# Mutating a minibinder against a bacterial RNA methyltransferase

The target was a bacterial RNA methyltransferase: MISKGNLKYIRSLQIKKYRGQHQAFTVEGEKSVTELLHSDFEIEAVFATEKFLQKHTTLLKKGFAVEQVTEEELAKAGSLESNNAALAIAKMKPAQSFQWNEQELVLALDEVRDPGNLGTIIRIADWYGLTSIVLSETSADFYNQKVINATMGSFTRVTPHYVNLKDFLKARPTNFPIFGAALQGENVHRLALQPTGVLIMGNEAHGIRPEIMDLVTQPIKIPGRGGAESLNVGTATAILLDNFFRNI

The starting minibinder was: QLTFFEEVDQITDEFIEKLEEEGIEFTEDDVDEAAFNVAFEFLLIEDDNDGNLSYDEKSDIIDKAARKQAKKNFGGNIDAKDILKDIVLDMYS

Here is the predicted structure of the unmutated complex.
């Protein structure tokens, strides 16, 4: 049984202020906790059902607390409506400085605020082998449990960098292109894209901020043939990244 | 700055003190549960709003949560609800 003290601690980590105070976050569900166990994150504790413990015995290493709990206890402690596997507490990694690599594509997010969209984008970035993602300071919190869950484990392979996005873009290497979605942009299907430069994805409602758009050197568009005004930002990210990577 | 545990403990201690002053019967479990749940519910909503809540919005959110707890743990006692509301609002306003 999860102690009253641990229950309060775990639930407090749903709130950004207390994640920051403790430098800790929660991971829930079989897929996400299993990926965490394979990662280099420092784990404080794992609360798991008997079934999960039996299935993952070799992954449950010495050096962190492990407690057998019921499915009902997991649902009470966490944010998932049902959880038949596990909940883990992990330490946040220290903020890392971003390092430019002129041979790589940088995915940068300008005010992506929905946790589900952010989690989906992180999963897509991981799919294409991007190990870093750059975010404006106003984007959703990477360690929000809804974001972590939506990545389905990709949070262990993609490092977030929260920056002043304008200053970040100004510091880019010489002749490093900045791609952004624009109505007057070049049809992405007619470009011979290579996975280098910066790709900016914008806010769900307003797109890329005007002051960021002013720095875009290569406006692009996904051509549409129907009546929809726009695509979900996660969907658009997948389409654009596929175009950057399909010629390698 | 206070941790969440310290905030809940402070709310709980003040709530006990005021309930004793008003002669309202309680158990420690009921007080601890009420303090925790009102604080947690408010803080989740505040976090979802990026801290952009007016005093009146905070008051309304906390009042609603305190009514739920008074109904559950204090027989709907209005004095208990008002005491808990005032303590939590003072903490987070």
């Amino acid at each position: 049984m999860i102690s009253k003290g641990n229950l309060k601690y775990i639930r407090s980590l749903q709130i950004k202020k207390y994640r920051g105070q403790h430098q800790a976050f929660t991971v829930e569900g079989e897929k996400s906790v299993t990926e965490l166990l394979h990662s280099d994150f420092e784990i404080e504790a794992v609360f798991a059902t008997e079934k999960f413990l039996q299935k993952h015995t070799t992954l449950l290493k010495k050096g962190f607390a492990v407690e057998q709990v019921t499915e009902e206890e997991l649902a009470k402690a966490g944010s998932l409506e049902s959880n038949n596997a596990a909940l883990a507490i992990a330490k946040m990694k220290p903020a890392q400085s971003f390092q430019w690599n002129e041979q790589e594509l940088v995915l940068a997010l300008d005010e992506v605020r929905d946790p589900g969209n952010l989690g989906t984008i992180i999963r897509i970035a991981d799919w294409y082998g991007l190990t870093s993602i750059v975010l404006s300071e106003t984007s959703a919190d990477f360690y929000n449990q809804k974001v972590i869950n939506a990545t389905m484990g990709s949070f262990t392979r993609v490092t977030p960098h929260y920056v002043n996005l304008k200053d970040f873009l100004k510091a880019r290497p010489t002749n490093f292109p900045i791609f952004g979605a624009a109505l007057q942009g070049e049809n992405v299907h007619r470009l011979a894209l290579q996975p280098t430069g910066v790709l900016i994805m914008g806010n769900e409602a307003h797109g890329i901020r005007p002051e960021i758009m002013d720095l875009v050197t290569q406006p692009i568009k996904i051509p549409g043939r129907g009546g929809a005004e726009s695509l979900n930002v996660g969907t658009a990210t997948a389409i654009l990244l596929d175009n950057f990577f399909r010629n390698i | 700055q206070l941790t969440f545990f310290e905030e809940v403990d402070q709310i709980t201690d003040e709530f006990i003190e005021k309930l004793e002053e008003e002669g309202i019967e309680f158990t420690e479990d009921d007080v601890d549960e009420a303090a925790f749940n009102v604080a947690f519910e408010f803080l989740l909503i505040e976090d979802d709003n990026d801290g952009n809540l007016s005093y009146d919005e905070k008051s309304d959110i906390i009042d609603k949560a305190a009514r739920k707890q008074a109904k559950k743990n204090f027989g709907g006692n209005i004095d208990a609800k008002d005491i808990l509301k005032d303590i939590v609002l003072d903490m987070y306003s």

All structures and binding effects described here come from computation rather than experiment.

## 1. Gln1Ser and Met91Phe

The binder's N-terminal Gln1 only grazed target Gln21, and Met91, in helix 4, had no lasting target contact. The pair was predicted to improve binding and became the parent sequence. Ser1 hydrogen-bonded to Gln21, and binder Asp47 gained contact with target Lys16, while Phe91 stayed off the interface. The new bond may have helped, but neither mutation was tested alone.

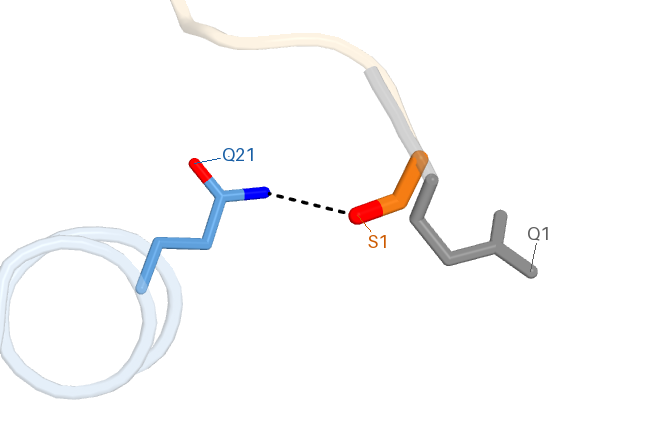
Gln1Ser beside target Gln21, with the old side chain gray, the new one orange and target residues blue. In every panel, a dashed line is a polar contact in that particular model; a bond that most other predictions lack is treated as absent in the text.

## 2. Leu2Phe and Phe40Asn

Leu2, in the opening loop, made a backbone hydrogen bond with target Gln21, and Phe40, in helix 2, lay against target Arg11 and Ile15. Predicted affinity decreased sharply. Phe2 kept the backbone bond, while Asn40 hydrogen-bonded to Arg11 but lost Ile15. Giving up a broad nonpolar contact was the likelier cause.

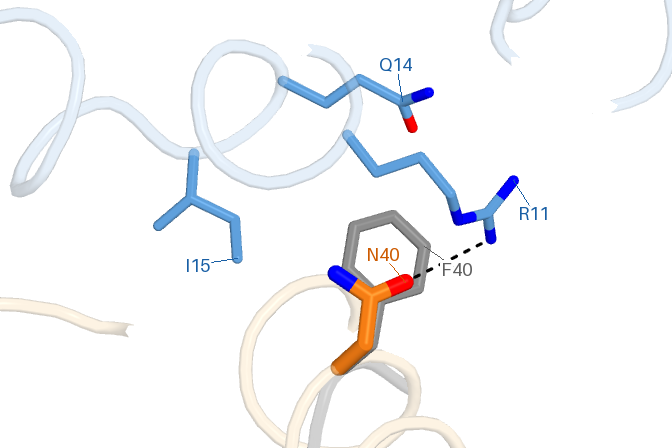
Phe40Asn with target Arg11, Gln14 and Ile15.

## 3. Glu7Gln and Phe36Met

Glu7, in helix 1, formed a salt bridge with target Lys17 and both touched and hydrogen-bonded to Tyr18. Phe36, in helix 2, rested on target Lys8 and Arg11. This design was predicted to bind far better and became the parent sequence.

Gln7 kept only the hydrogen bond, and Met36 settled against Leu7 and Lys8. Binder Phe4 and Val8 gained contact with Lys8, and binder Asn37 hydrogen-bonded to Arg11. Flexible methionine may have let both helices fit more closely to the target.

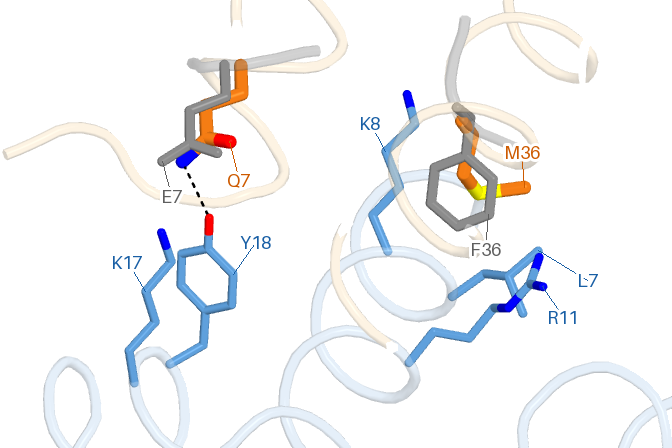
Phe36Met and Glu7Gln with target Leu7, Lys8, Arg11, Lys17 and Tyr18.

## 4. Phe4Tyr and Asn37Glu

Phe4, in helix 1, contacted target Lys8, Ser12 and Tyr18, and Asn37 held its bond to Arg11. The mutations were predicted to be strongly deleterious. Glu37 formed a salt bridge with Arg11, but Tyr4 lost Tyr18. The added hydroxyl may have fitted poorly, though the glutamate could also have been responsible.

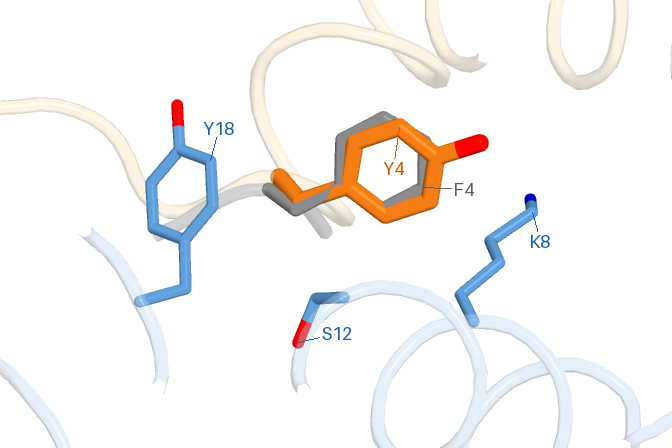
Phe4Tyr with target Lys8, Ser12 and Tyr18.

## 5. Glu22Ala and Leu43Ala

Glu22, in helix 1, had no stable target contact, whereas Leu43, in helix 2, leaned on target Tyr18. The pair was predicted to be about neutral and was not kept. Ala43 touched target Ile15 instead, and binder Glu46 formed a salt bridge with Lys17, which perhaps compensated.

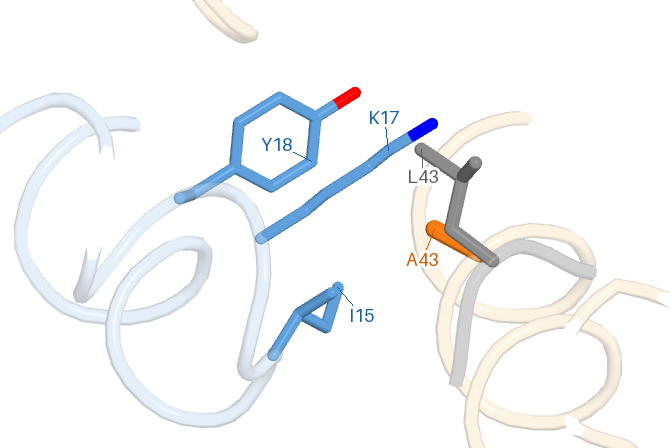
Leu43Ala with target Ile15, Lys17 and Tyr18.

## 6. Met36Phe

This mutation restored the original residue where Met36 touched target Leu7 and Lys8. It scored far below the parent sequence in predicted binding. The ring moved back onto Lys8 and Arg11, leaving Leu7, and binder Val8 lost Lys8. This single reversal showed that Met36 mattered, probably because its unbranched chain fitted where a rigid ring could not.

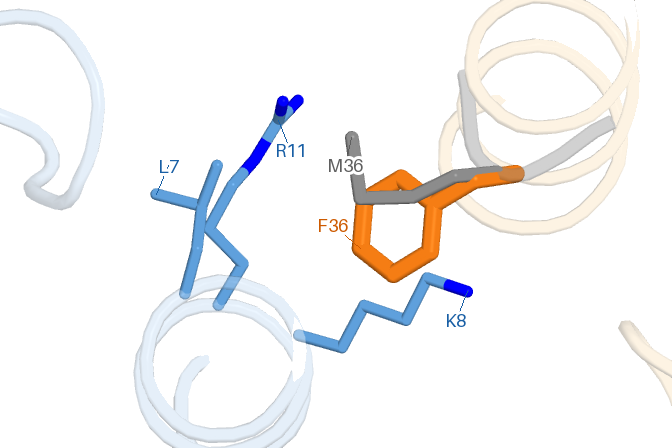
Met36Phe with target Leu7, Lys8 and Arg11.

## 7. Val8Trp and Leu43Tyr

Val8, in helix 1, sat against target Lys8, and Leu43 against Tyr18. The two aromatics were predicted to impair binding severely. The complex could not be modelled reliably, so crowding by the larger side chains was only a guess.

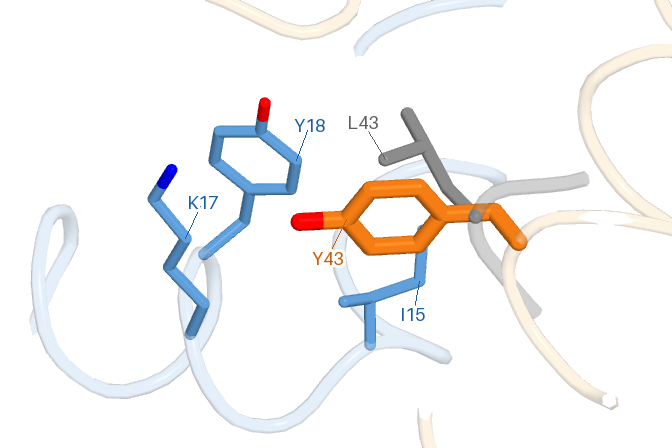
Leu43Tyr with target Ile15, Lys17 and Tyr18.

## 8. Phe40Ile

In the parent sequence, Phe40 spanned target Arg11, Gln14 and Ile15. With isoleucine, predicted affinity decreased greatly. Ile40 reached only Arg11, and the binder's Ser1, Leu43 and Asp47 lost their contacts with Gln21, Tyr18 and Ile15, respectively. Hydrophobicity alone was apparently insufficient without the ring's reach and flat shape.

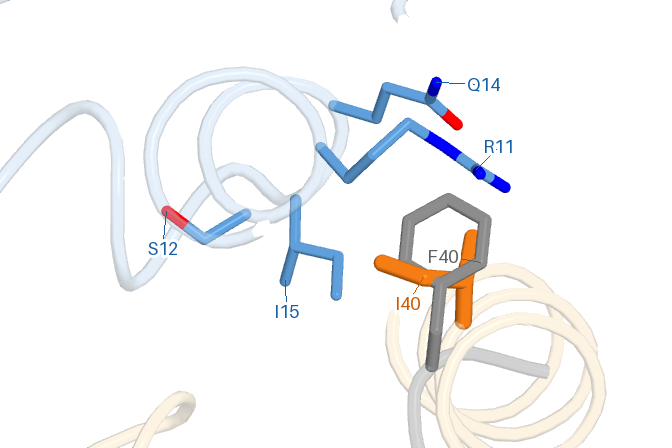
Phe40Ile with target Arg11, Ser12, Gln14 and Ile15.

## 9. Leu2Val and Phe40Lys

Leu2 supplied the backbone bond to target Gln21, and Phe40 covered Arg11, Gln14 and Ile15. The variant was predicted to bind much worse, and its placement on the target was uncertain. Lysine removed the ring and added positive charge near Arg11, a plausible cause, although Val2 could have contributed.

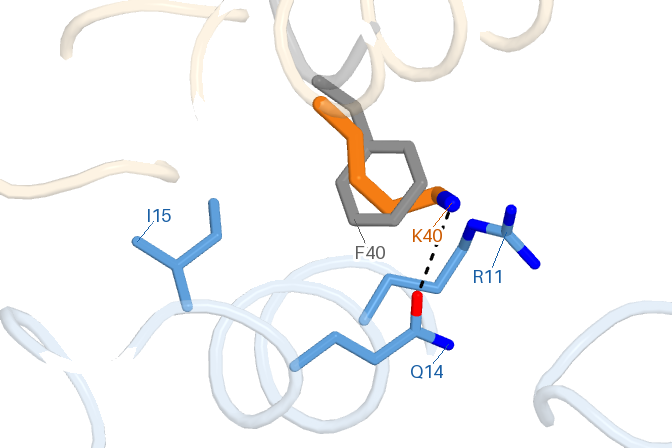
Phe40Lys with target Arg11, Gln14 and Ile15.

## 10. Phe40Lys and Leu43Ser

These mutations replaced the helix 2 residues touching target Arg11, Gln14 and Ile15 (Phe40) and Tyr18 (Leu43). Predicted binding fell far below that of the parent sequence, and no dependable binding mode emerged. Since a design with Ala43 had been tolerated, suspicion fell mainly on Lys40.

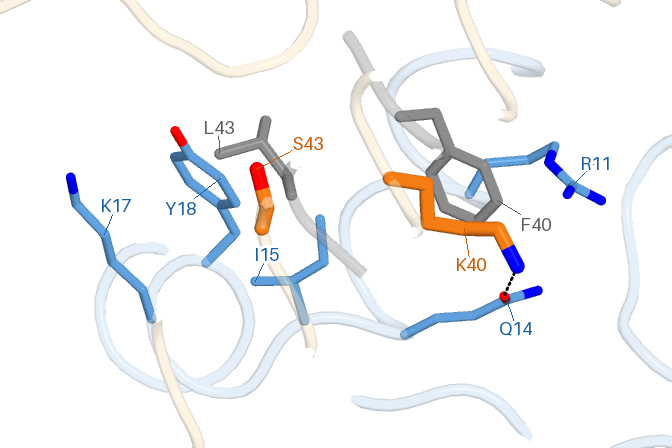
Phe40Lys and Leu43Ser with target Arg11, Gln14, Ile15, Lys17 and Tyr18.

## 11. Val8Tyr and Asp29Tyr

Val8 touched target Lys8, and Asp29, in helix 2, formed a salt bridge with target Lys4. The tyrosines were predicted to be highly deleterious. Tyr8 still met Lys8, but Tyr29 merely brushed target Lys76. Binder Asp32 switched from Lys8 to Lys4, binder Asp9 took up Lys8, and Leu43 left Tyr18. Either added bulk or lost charge could have shifted the fit.

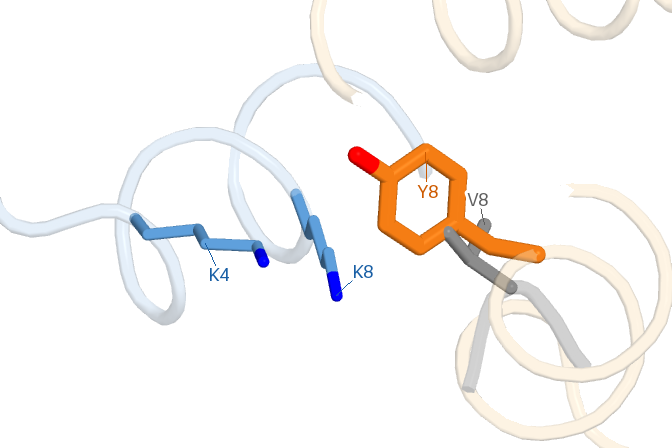
Val8Tyr with target Lys4 and Lys8.

## 12. Leu2Ala and Asn37Phe

Leu2 and Asn37 hydrogen-bonded to target Gln21 and Arg11, respectively. Together the mutations were predicted to impair binding. Ala2 only skimmed Tyr18 and Gln21, Phe37 found no lasting partner, and Ser1 also let go of Gln21. The lost hydrogen bonds probably explained the drop.

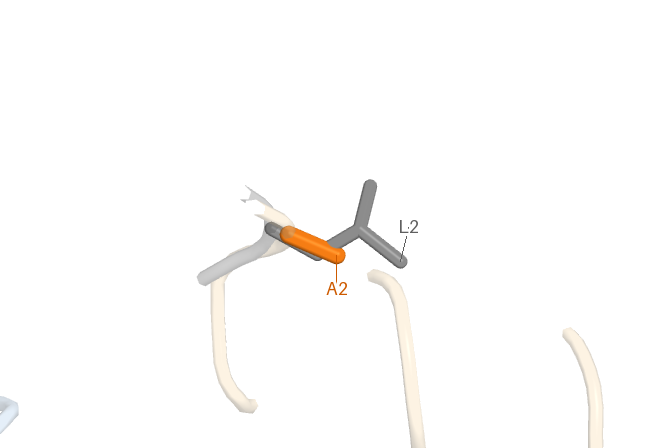
Leu2Ala, with no target residue close enough to be drawn.

## 13. Met36Gln and Phe40Ile

Met36 contacted target Leu7 and Lys8, and Phe40 lay over Arg11, Gln14 and Ile15. Predicted affinity decreased steeply. Gln36 kept Lys8 and hydrogen-bonded to Arg11 but lost Leu7, while Ile40 again reached only Arg11. Phe40Ile alone had caused a large predicted loss, so glutamine's own effect remained unclear.

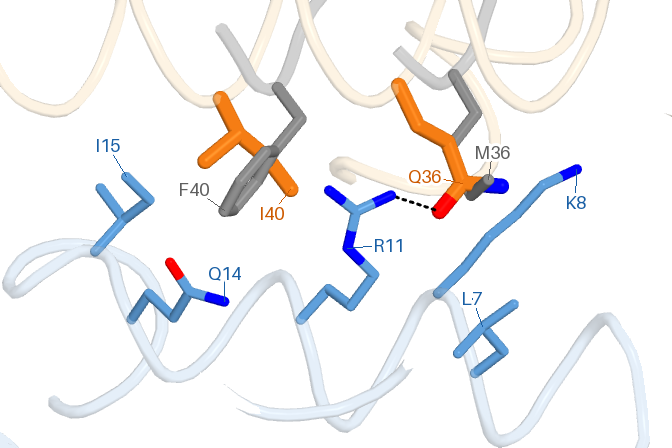
Phe40Ile and Met36Gln with target Leu7, Lys8, Arg11, Gln14 and Ile15.

## 14. Asp9Glu and Asp47Asn

Asp9, in helix 1, had a marginal contact with target Lys8. Asp47, in helix 2, touched target Ile15 and hydrogen-bonded to the backbone of Lys16. This design was predicted to bind worse. Glu9 made no persistent contact and Asn47 kept both interactions, so the contacts explained little. Losing a negative charge near target Lys16 and Lys17 may have mattered.

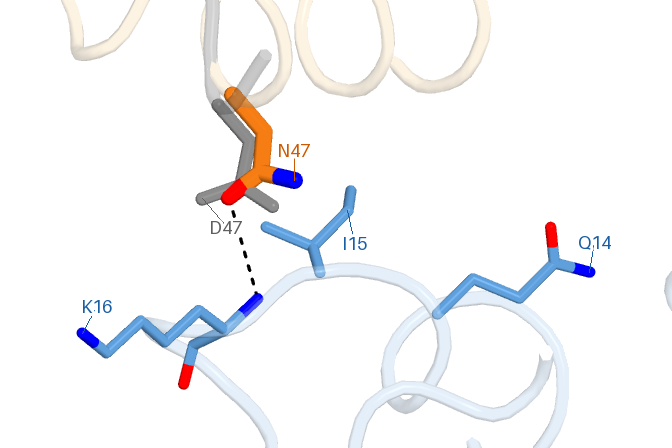
Asp47Asn with target Gln14, Ile15 and Lys16.

## 15. Asp47His

Here Asp47, with its Ile15 contact and bond to the target's Lys16 backbone, was changed alone. Histidine was predicted to impair binding greatly. It touched Ile15 and Lys16 but lacked the hydrogen bond. Taken with step 14, this suggested that both the bond and the charge were useful.

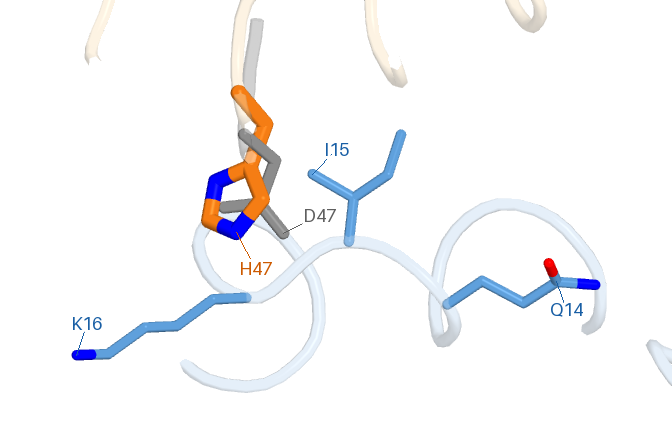
Asp47His with target Gln14, Ile15 and Lys16.

## 16. Phe5Ile

Phe5, in helix 1, lay against target Gly5 and Lys8. Predicted affinity increased with isoleucine, and this became the parent sequence. Ile5 touched the same two residues, so the contacts did not explain the gain. A compact side chain may simply have sat better against the target helix.

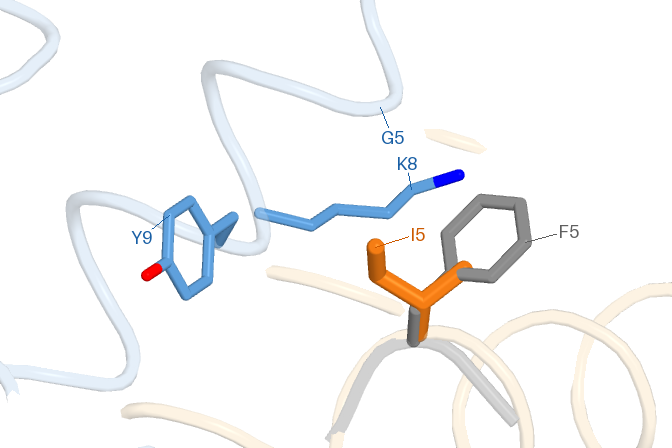
Phe5Ile with target Gly5, Lys8 and Tyr9.

## 17. Asp32Trp

Asp32, in helix 2, formed a salt bridge with target Lys8. The tryptophan variant scored far below the parent sequence in predicted binding. Trp32 lay against target Lys4 and Leu7, while binder Leu2 lost its bond to Gln21 and Ile5 lost Gly5. The ring probably displaced the binder as well as removing a useful charge pair.

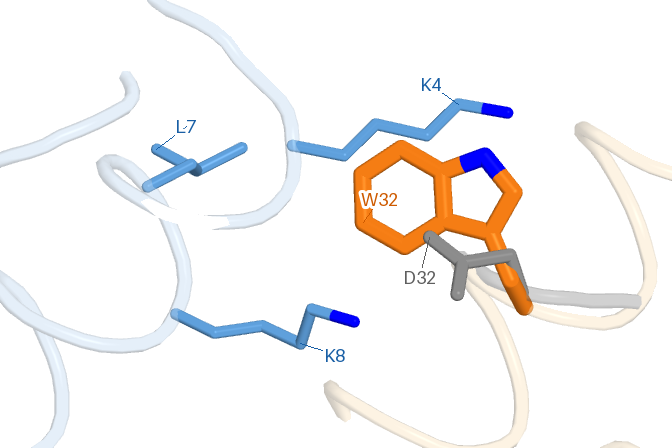
Asp32Trp with target Lys4, Leu7 and Lys8.

## The best design and what the target favors

The best design came from step 16 and carried Gln1Ser, Phe5Ile, Glu7Gln, Phe36Met and Met91Phe. It was predicted to bind far better than the starting minibinder, with a confidently modelled interface.

Its sequence was: SLTFIEQVDQITDEFIEKLEEEGIEFTEDDVDEAAMNVAFEFLLIEDDNDGNLSYDEKSDIIDKAARKQAKKNFGGNIDAKDILKDIVLDFYS

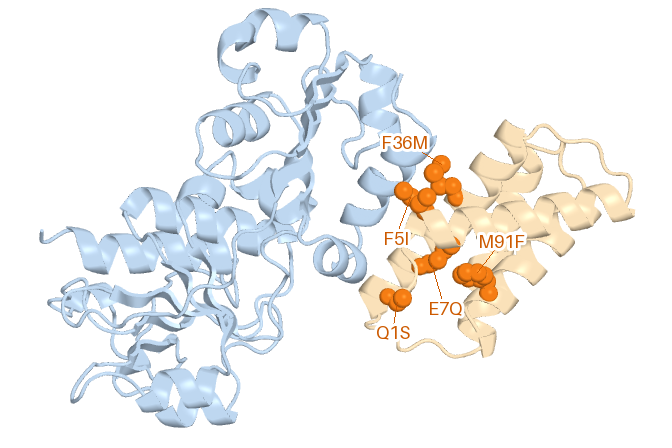
The final complex, with the target pale blue, the binder pale orange and side chains that differ from the start as orange spheres.

The predictions favored nonpolar side chains shaped to the target's lysine-rich N-terminal region. The clearest preferences were for the binder's aromatic Phe40 across target Arg11, Gln14 and Ile15, flexible Met36 against Leu7 and Lys8, and compact Ile5 against Gly5 and Lys8. Binder Phe4 and Val8 completed this patch, though they were only changed in pairs with other residues, and Leu43 appeared to tolerate alanine.

Around that patch, the predictions favored acidic residues: binder Asp32 at target Lys8, Asp47 at the Lys16 backbone and, less certainly, Asp29 at Lys4. The best design also had hydrogen bonds from binder Ser1 and the Leu2 backbone to Gln21, Gln7 to Tyr18, and Asn37 to Arg11.

The changes to avoid, by these predictions, were removing the ring at binder position 40, placing rings at 32, 36 or 47 (and possibly 8), and giving up the acidic partners. New polar bonds to target Arg11 never made up for lost packing in the variants tried.